# A nanobody against a PIN-family toxin

The target was a putative bacterial toxin of the PIN family, part of a toxin-antitoxin system.

Target sequence: MSDSKRFVIDSNLLISRLLLPDSASARAVRCALACGTLLFSKESLTELGQVLQRPKFDRYLTLPERRHFLLLLHRIGQEVVITRRVQACRDPKDDMILEVALNGQAHAIITGDKDLLVLHPYLGVPILTAAQFLETYGSDAAL

Starting nanobody: DVQLQASGGGSVQAGGSLRLSCVASQNILDFFYMGWYRQVPGSQRERVALISDKRKEYAGSVEGRFTISRDNAKNSIYLQMNNLKPEDSAVYYCRADGIRDYWGQGTQVTVSS

In silico complex, binder last:
């Protein structure tokens, strides 16, 4: 089986892929999915689903499109069972991201959240912006 | 593997019209969006138009002149280009965004003054 890279991507960057397909965030997400495997937990995927249901996205995405995205990520990603918990962030949903990375032995976390970025490197796991991720892994840049 | 076949390019005089077509080898409802991009040699590709279930978006330079549409039964998208200008001359590429980013081979549009 491949020793492909393992990445954790926060919900906002995953959604940016859908909303802003030519952005650096979208390129980073596509690169991460081409270079490796998305990690998630039951909790982090549930949180993504809740974020996607917010009314502000109704102008951009139908409910079937949002459901299709969740089903795709669940199918192509790898579920991580959370056995080690952390309390490192002010916002508990940011702790979910760290927990996936630690329990899944992630190669990197990709986020725009400054509260997460300030923790870099977290217990040996790099926490990168989309731009930083592309500098490291971006040999597969779109266009 | 997904294939996108773009066609409909050609030469026209300024003020003319062309209709580009792009046929996908799979159901286009499986993509998150599709679109048209164009490229002049020496420049980066620029987005011309984007389409999904909810969205149609256009570059400012083509708004009001170009219309993107799709036909789900034919697995196709189209770009109706009206009132063409010499600056619209480029290779036009069809793009589909699914699990991967898919591109067609391009079709040349040349607008003479």
């Amino acid at each position: 089986m491949s020793d492909s890279k393992r990445f954790v991507i926060d919900s906002n960057l995953l959604i940016s892929r859908l909303l802003l397909p030519d952005s650096a965030s979208a390129r980073a997400v596509r690169c991460a999915l081409a270079c490796g495997t998305l990690l998630f937990s039951k909790e982090s995927l549930t949180e993504l689903g809740q974020v996607l249901q917010r009314p502000k996205f109704d102008r951009y995405l139908t409910l079937p499109e949002r459901r299709h995205f969740l089903l795709l990520l669940h199918r192509i990603g790898q579920e991580v069972v959370i056995t080690r918990r952390v309390q490192a962030c002010r916002d508990p949903k940011d702790d979910m991201i760290l927990e996936v990375a630690l329990n899944g032995q992630a190669h990197a976390i990709i986020t725009g959240d400054k509260d997460l970025l300030v923790l870099h490197p977290y217990l040996g796991v790099p926490i990168l912006t989309a731009a930083q991720f592309l500098e490291t892994y971006g040999s597969d840049a779109a266009l | 593997d997904v294939q996108l076949q773009a066609s409909g390019g050609g030469s026209v005089q300024a003020g003319g019209s062309l209709r580009l077509s792009c046929v996908a080898s799979q159901n286009i409802l499986d993509f998150f969006y599709m679109g048209w991009y164009r490229q002049v040699p020496g420049s980066q590709r620029e987005r011309v138009a984007l389409i999904s279930d909810k969205r149609k978006e256009y570059a400012g330079s083509v708004e009001g002149r170009f219309t993107i549409s799709r036909d789900n039964a034919k697995n196709s998208i189209y770009l109706q280009m009206n009132n063409l200008k010499p600056e619209d001359s480029a290779v036009y590429y069809c793009r589909a965004d699914g699990i991967r980013d898919y591109w067609g081979q391009g079709t040349q549009v040349t607008v003479s003054s």

The site was mostly helical. It combined nonpolar target residues (Leu18, Pro21, Phe69, Leu72) with charged ones (Arg17, Asp22, Arg30, Glu65), and the nanobody approached it with all three CDR loops and part of its framework. Numbering is sequential along each chain, without an antibody scheme.

All structures and changes in binding were computed, and none was checked by experiment. Each candidate was built on the running best, initially the starting nanobody, and compared with it.

## F32S and K54I

The binder's Phe32, in CDR1, lay against target Arg17, Leu18, Phe69 and Leu72, while Lys54, in CDR2, rested on Tyr60 and Thr62. The candidate ranked worse and had no reliable docked position. Losing the aromatic ring or the lysine could each have contributed.

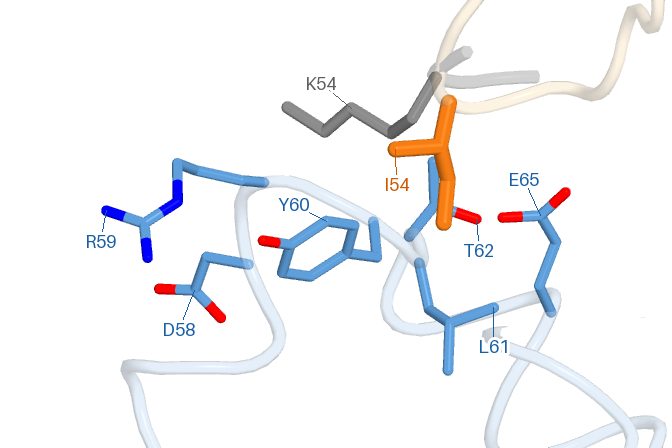
K54I is overlaid on the earlier pose near target Tyr60 and Thr62, with the old side chain gray, the new one orange and target residues blue. The close-ups each come from a single predicted structure, whose polar contacts are dashed; some don't hold up in repeat predictions, and the text doesn't count them.

## D101H

Asp101, in CDR3, formed a salt bridge with target Arg30. Histidine was predicted to be damaging, and the complex became uncertain. In this version of the loop, the charge pair may have been needed.

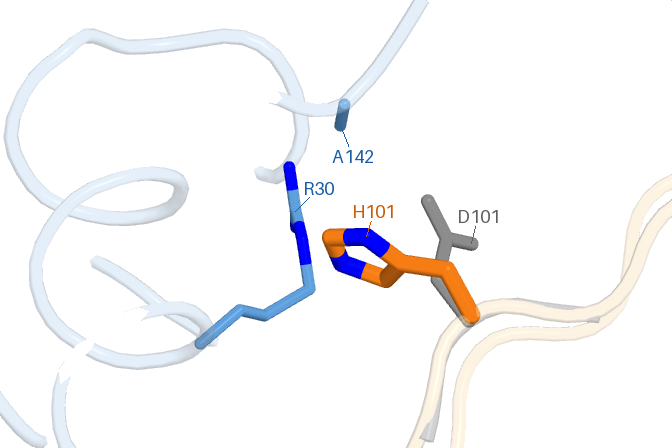
D101H is overlaid on the earlier pose beside target Arg30 and Ala142.

## R100Q

Arg100, in CDR3, had no consistent contact with the target. Glutamine ranked better, and this candidate became the running best. The new side chain only grazed target Arg30, Leu33 and Ala34, and binder Asp53 lost a backbone hydrogen bond to Glu65. The contacts hardly explained the gain, although removing a positive charge near Arg30 may have helped.

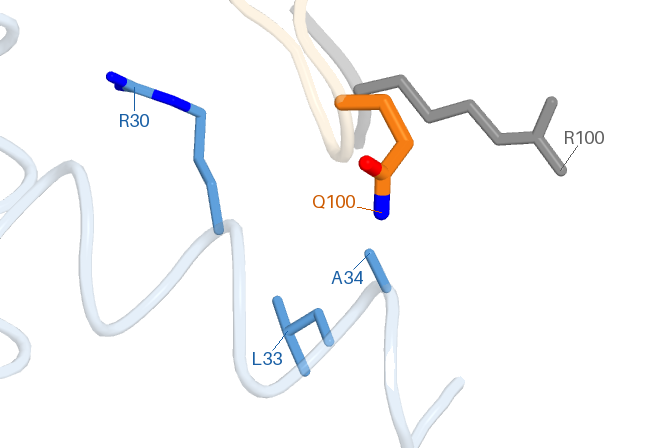
R100Q is shown with target Arg30, Leu33 and Ala34.

## R95L and I99H

In CDR3, Arg95 paired with target Asp22 while lying near the like-charged Arg30, and Ile99 touched Leu72 and Ile76. Together the mutations ranked far worse, leaving no dependable model of binding. A salt bridge had been removed and a polar ring placed at a nonpolar patch; either could have been responsible.

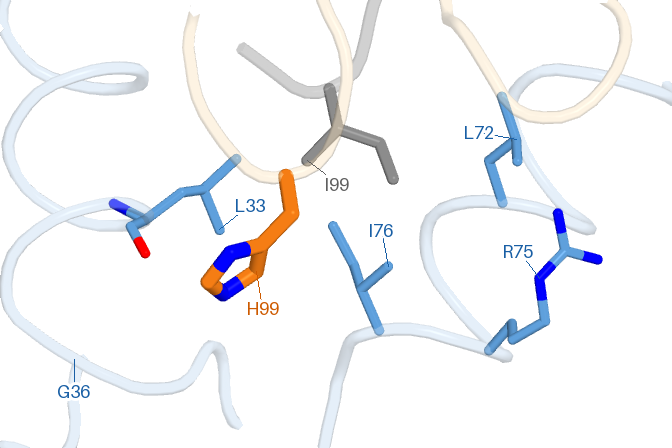
I99H is shown among target Leu33, Leu72 and Ile76.

## F32R and Y33V

Phe32 now contacted target Leu18, His68, Phe69 and Leu72. Its neighbor Tyr33 covered Pro21 and hydrogen-bonded to the Leu18 backbone. Replacing both was predicted to be highly damaging, and the binder could not be placed with confidence. Arginine probably suited the nonpolar surface poorly and valine had no hydroxyl to offer, but the effects were not separated.

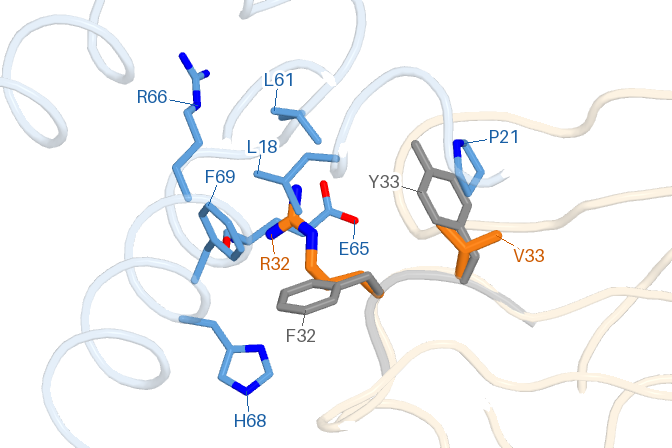
F32R and Y33V are overlaid on the earlier pose near target Leu18, Pro21, His68 and Phe69.

## D97I

Asp97, in CDR3, made a salt bridge with target Arg17. Isoleucine ranked far worse and gave no trustworthy complex. As the only mutation, it pointed to a need for the carboxylate opposite Arg17.

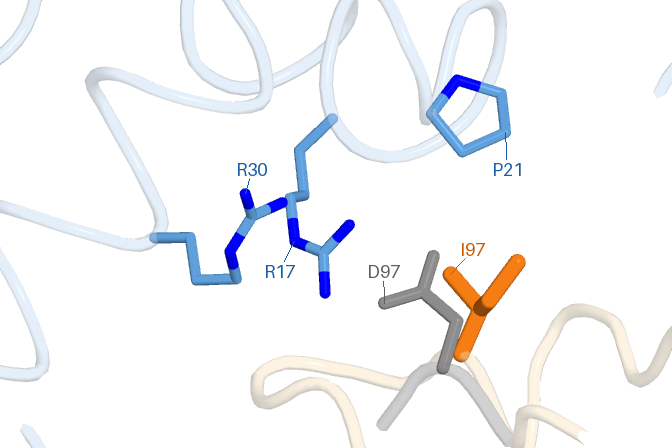
D97I is shown with target Arg17, Pro21 and Arg30.

## R95K and Q100Y

Arg95 was bridged to target Asp22, and Gln100 lightly brushed Arg30, Leu33 and Ala34. The combination ranked far worse, with an uncertain binding geometry. Lysine preserved the charge but may have lacked arginine's reach and hydrogen-bonding pattern; alternatively, the bulky tyrosine may not have fitted.

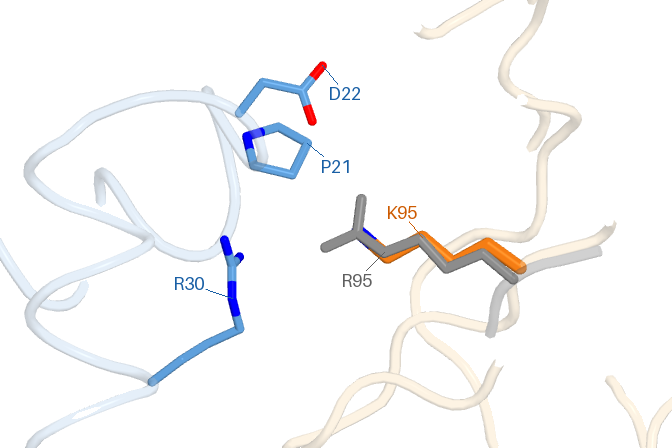
R95K is shown with target Pro21, Asp22 and Arg30.

## K54L

Lys54 lay along target Arg59, Tyr60 and Thr62. Leucine alone was predicted to be severely damaging, and no reliable pose emerged. Like the earlier isoleucine, it was branched and uncharged, suggesting that this surface preferred a long, flexible chain with a polar tip.

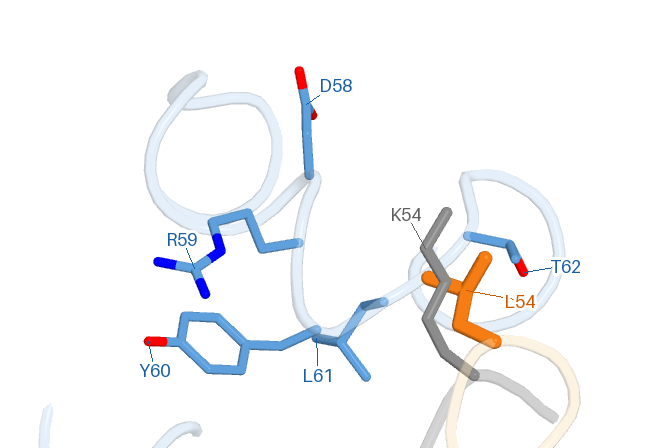
K54L is shown against target residues Asp58 through Thr62.

## R95G and G98K

Arg95 supplied the salt bridge to target Asp22, while Gly98, also in CDR3, hydrogen-bonded through its backbone to Arg17. This candidate ranked far worse and could not be docked convincingly. Every replacement of Arg95 had now accompanied a large loss, which implicated the bridge, though each came with a second mutation.

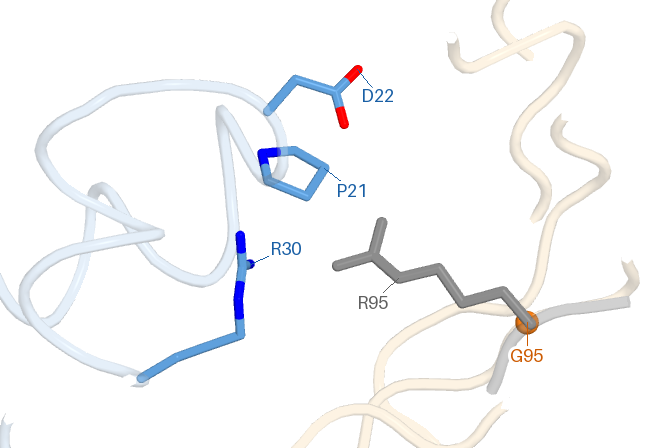
R95G is shown with target Pro21, Asp22 and Arg30.

## G98R

Gly98 engaged target Arg17 only through its backbone. Arginine was predicted to be strongly advantageous and was carried forward alongside R100Q. It kept the hydrogen bond and added contact with Leu72. Elsewhere, binder Tyr33 gained contact with Leu18, and Lys54 a hydrogen bond to the Asp58 backbone. The long side chain probably covered surface that glycine had left bare, and may also have steadied the loop.

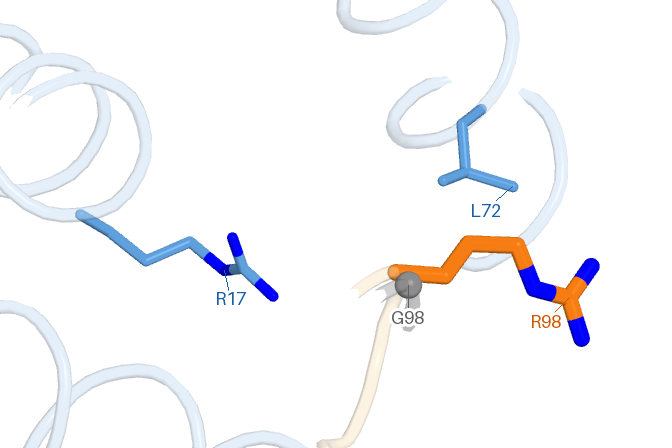
G98R is shown with target Arg17 and Leu72.

## Q100I

By now Gln100 hydrogen-bonded to the backbone of target Arg30 and touched Ala34. Isoleucine ranked worse. It made no lasting contact, and although other contacts appeared, binder Tyr33 lost its hold on Leu18 and Lys54 its bond to Asp58. A neutral hydrogen-bonding side chain seemed to suit this position best.

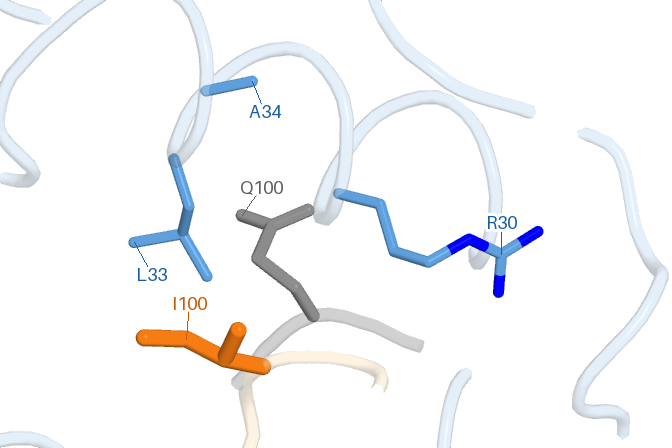
Q100I is shown with target Arg30, Leu33 and Ala34.

## D101H with Arg98 and Gln100

Asp101 still formed its salt bridge with target Arg30. On this background histidine ranked better and joined the running best. It lay against Arg30 and the target's terminal Leu143, hydrogen-bonding to the latter's backbone. Binder Ile99 gained contact with Phe69 and Gln100 with Arg30, while Tyr33 lost side-chain contact with Leu18. The reversal from the earlier D101H suggested that the altered CDR3 no longer depended on the salt bridge.

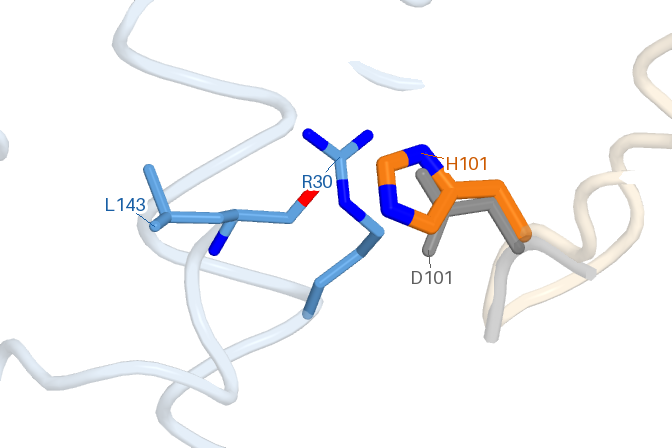
D101H is shown with target Arg30 and Leu143.

## F32L

Phe32 sat against target Leu18, His68 and Phe69. With leucine, the candidate ranked far worse. The smaller side chain retained Leu18 and Phe69 but lost His68. New hydrogen bonds to Arg17 and Glu65 appeared elsewhere, while binder Tyr33 lost its bonds to the Leu18 and Leu19 backbone, and Arg95 its bond to Pro21. Hydrophobicity alone appeared insufficient: the broad ring may have helped set the whole interface in position.

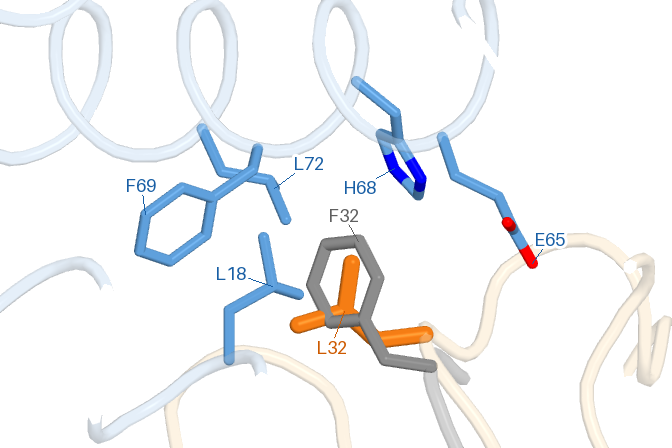
F32L is shown with target Leu18, His68, Phe69 and Leu72.

## F32N

The same Phe32, touching target Leu18, His68 and Phe69, was changed to asparagine. This was predicted to be very damaging, and the bound arrangement became doubtful. A small polar amide presumably could not replace the ring on this largely nonpolar patch.

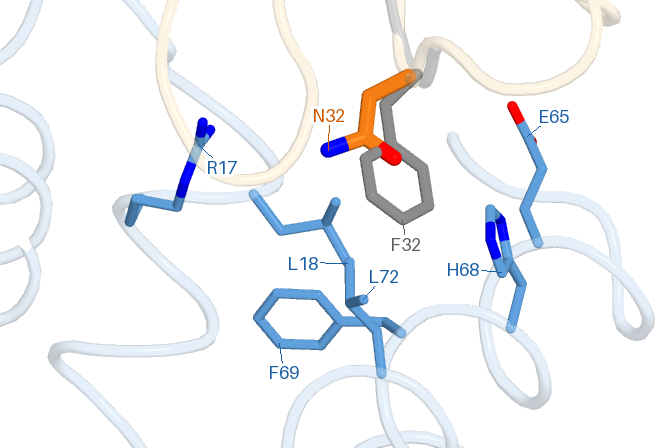
F32N is overlaid on the earlier pose near target Leu18, His68, Phe69 and Leu72.

## L50W and R98L

Leu50, in CDR2, touched target Pro21, and Arg98 contacted Leu72 while bonding through its backbone to Arg17. The pair ranked far worse and yielded no credible pose. Tryptophan may have crowded Pro21, or leucine may have been a poor substitute for the longer arginine.

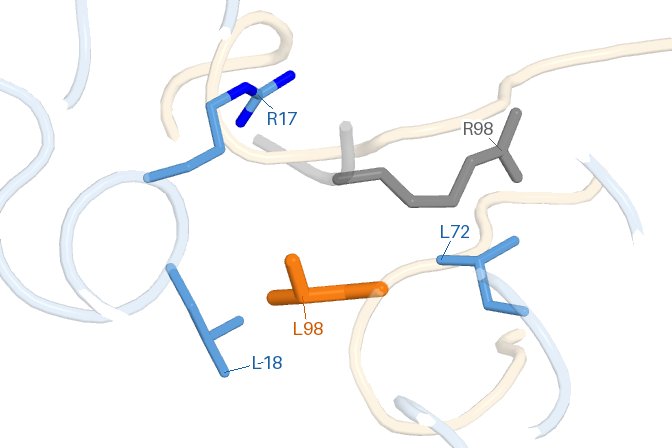
R98L is shown with target Arg17, Leu18 and Leu72.

## D53E and I99L

Asp53, in CDR2, lay against the like-charged target Glu65. Ile99 contacted Leu33, Phe69, Leu72 and Ile76, with a backbone hydrogen bond to Arg17. These conservative mutations were predicted to be advantageous and were retained. Leu99 kept the same partners, and Glu53 still touched Glu65 without the close approach of charges. Binder Asp30 regained a backbone hydrogen bond to His68 and Phe32 reached Glu65, while His101 lost Leu143. Reduced repulsion or a better nonpolar fit could explain the gain; neither mutation was tried alone.

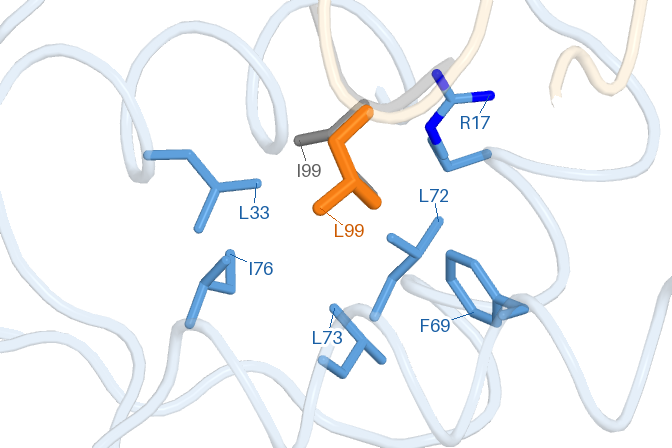
I99L is shown among target Arg17, Leu33, Phe69, Leu72 and Ile76.

## The resulting design

The best design carried D53E, G98R, I99L, R100Q and D101H. It ranked far better than the start, and its interface was predicted with confidence.

Final sequence: DVQLQASGGGSVQAGGSLRLSCVASQNILDFFYMGWYRQVPGSQRERVALISEKRKEYAGSVEGRFTISRDNAKNSIYLQMNNLKPEDSAVYYCRADRLQHYWGQGTQVTVSS

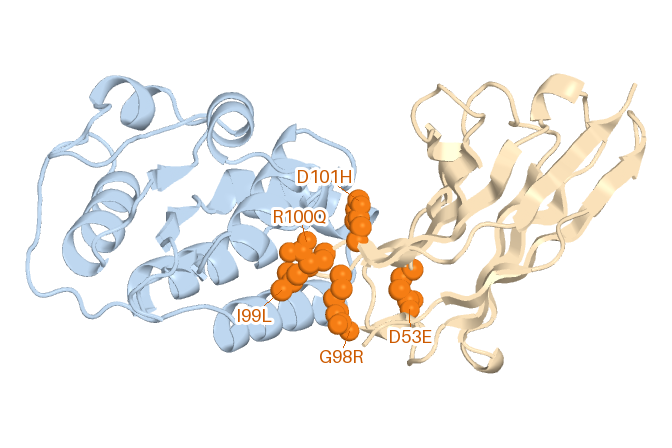
The final complex is shown with the target pale blue, the binder pale orange and the mutated side chains as orange spheres.

## What the target asked of a binder

The predictions favored phenylalanine at binder position 32 against target Leu18, His68 and Phe69, aspartate at 97 opposite Arg17, and lysine at 54 along Tyr60 and Thr62. Arginine at 98, reaching Leu72, gave the largest gain. Position 100 preferred neutral, polar glutamine near Arg30, and histidine at 101 helped only after the neighboring residues had changed.

Evidence from paired mutations was less direct, but supported Arg95 opposite target Asp22, Tyr33 and Leu50 over Pro21, an aliphatic residue at 99 against Leu72 and Ile76, and Glu53 beside Glu65. Binder Tyr37 and Arg47 also engaged Asp22, and Arg55 touched Tyr60, but these were never varied.

The predictions argued against shrinking Phe32 or making it polar, disturbing the salt bridges to target Arg17 and Asp22, and placing branched hydrophobic side chains at binder positions 54, 97 or 100.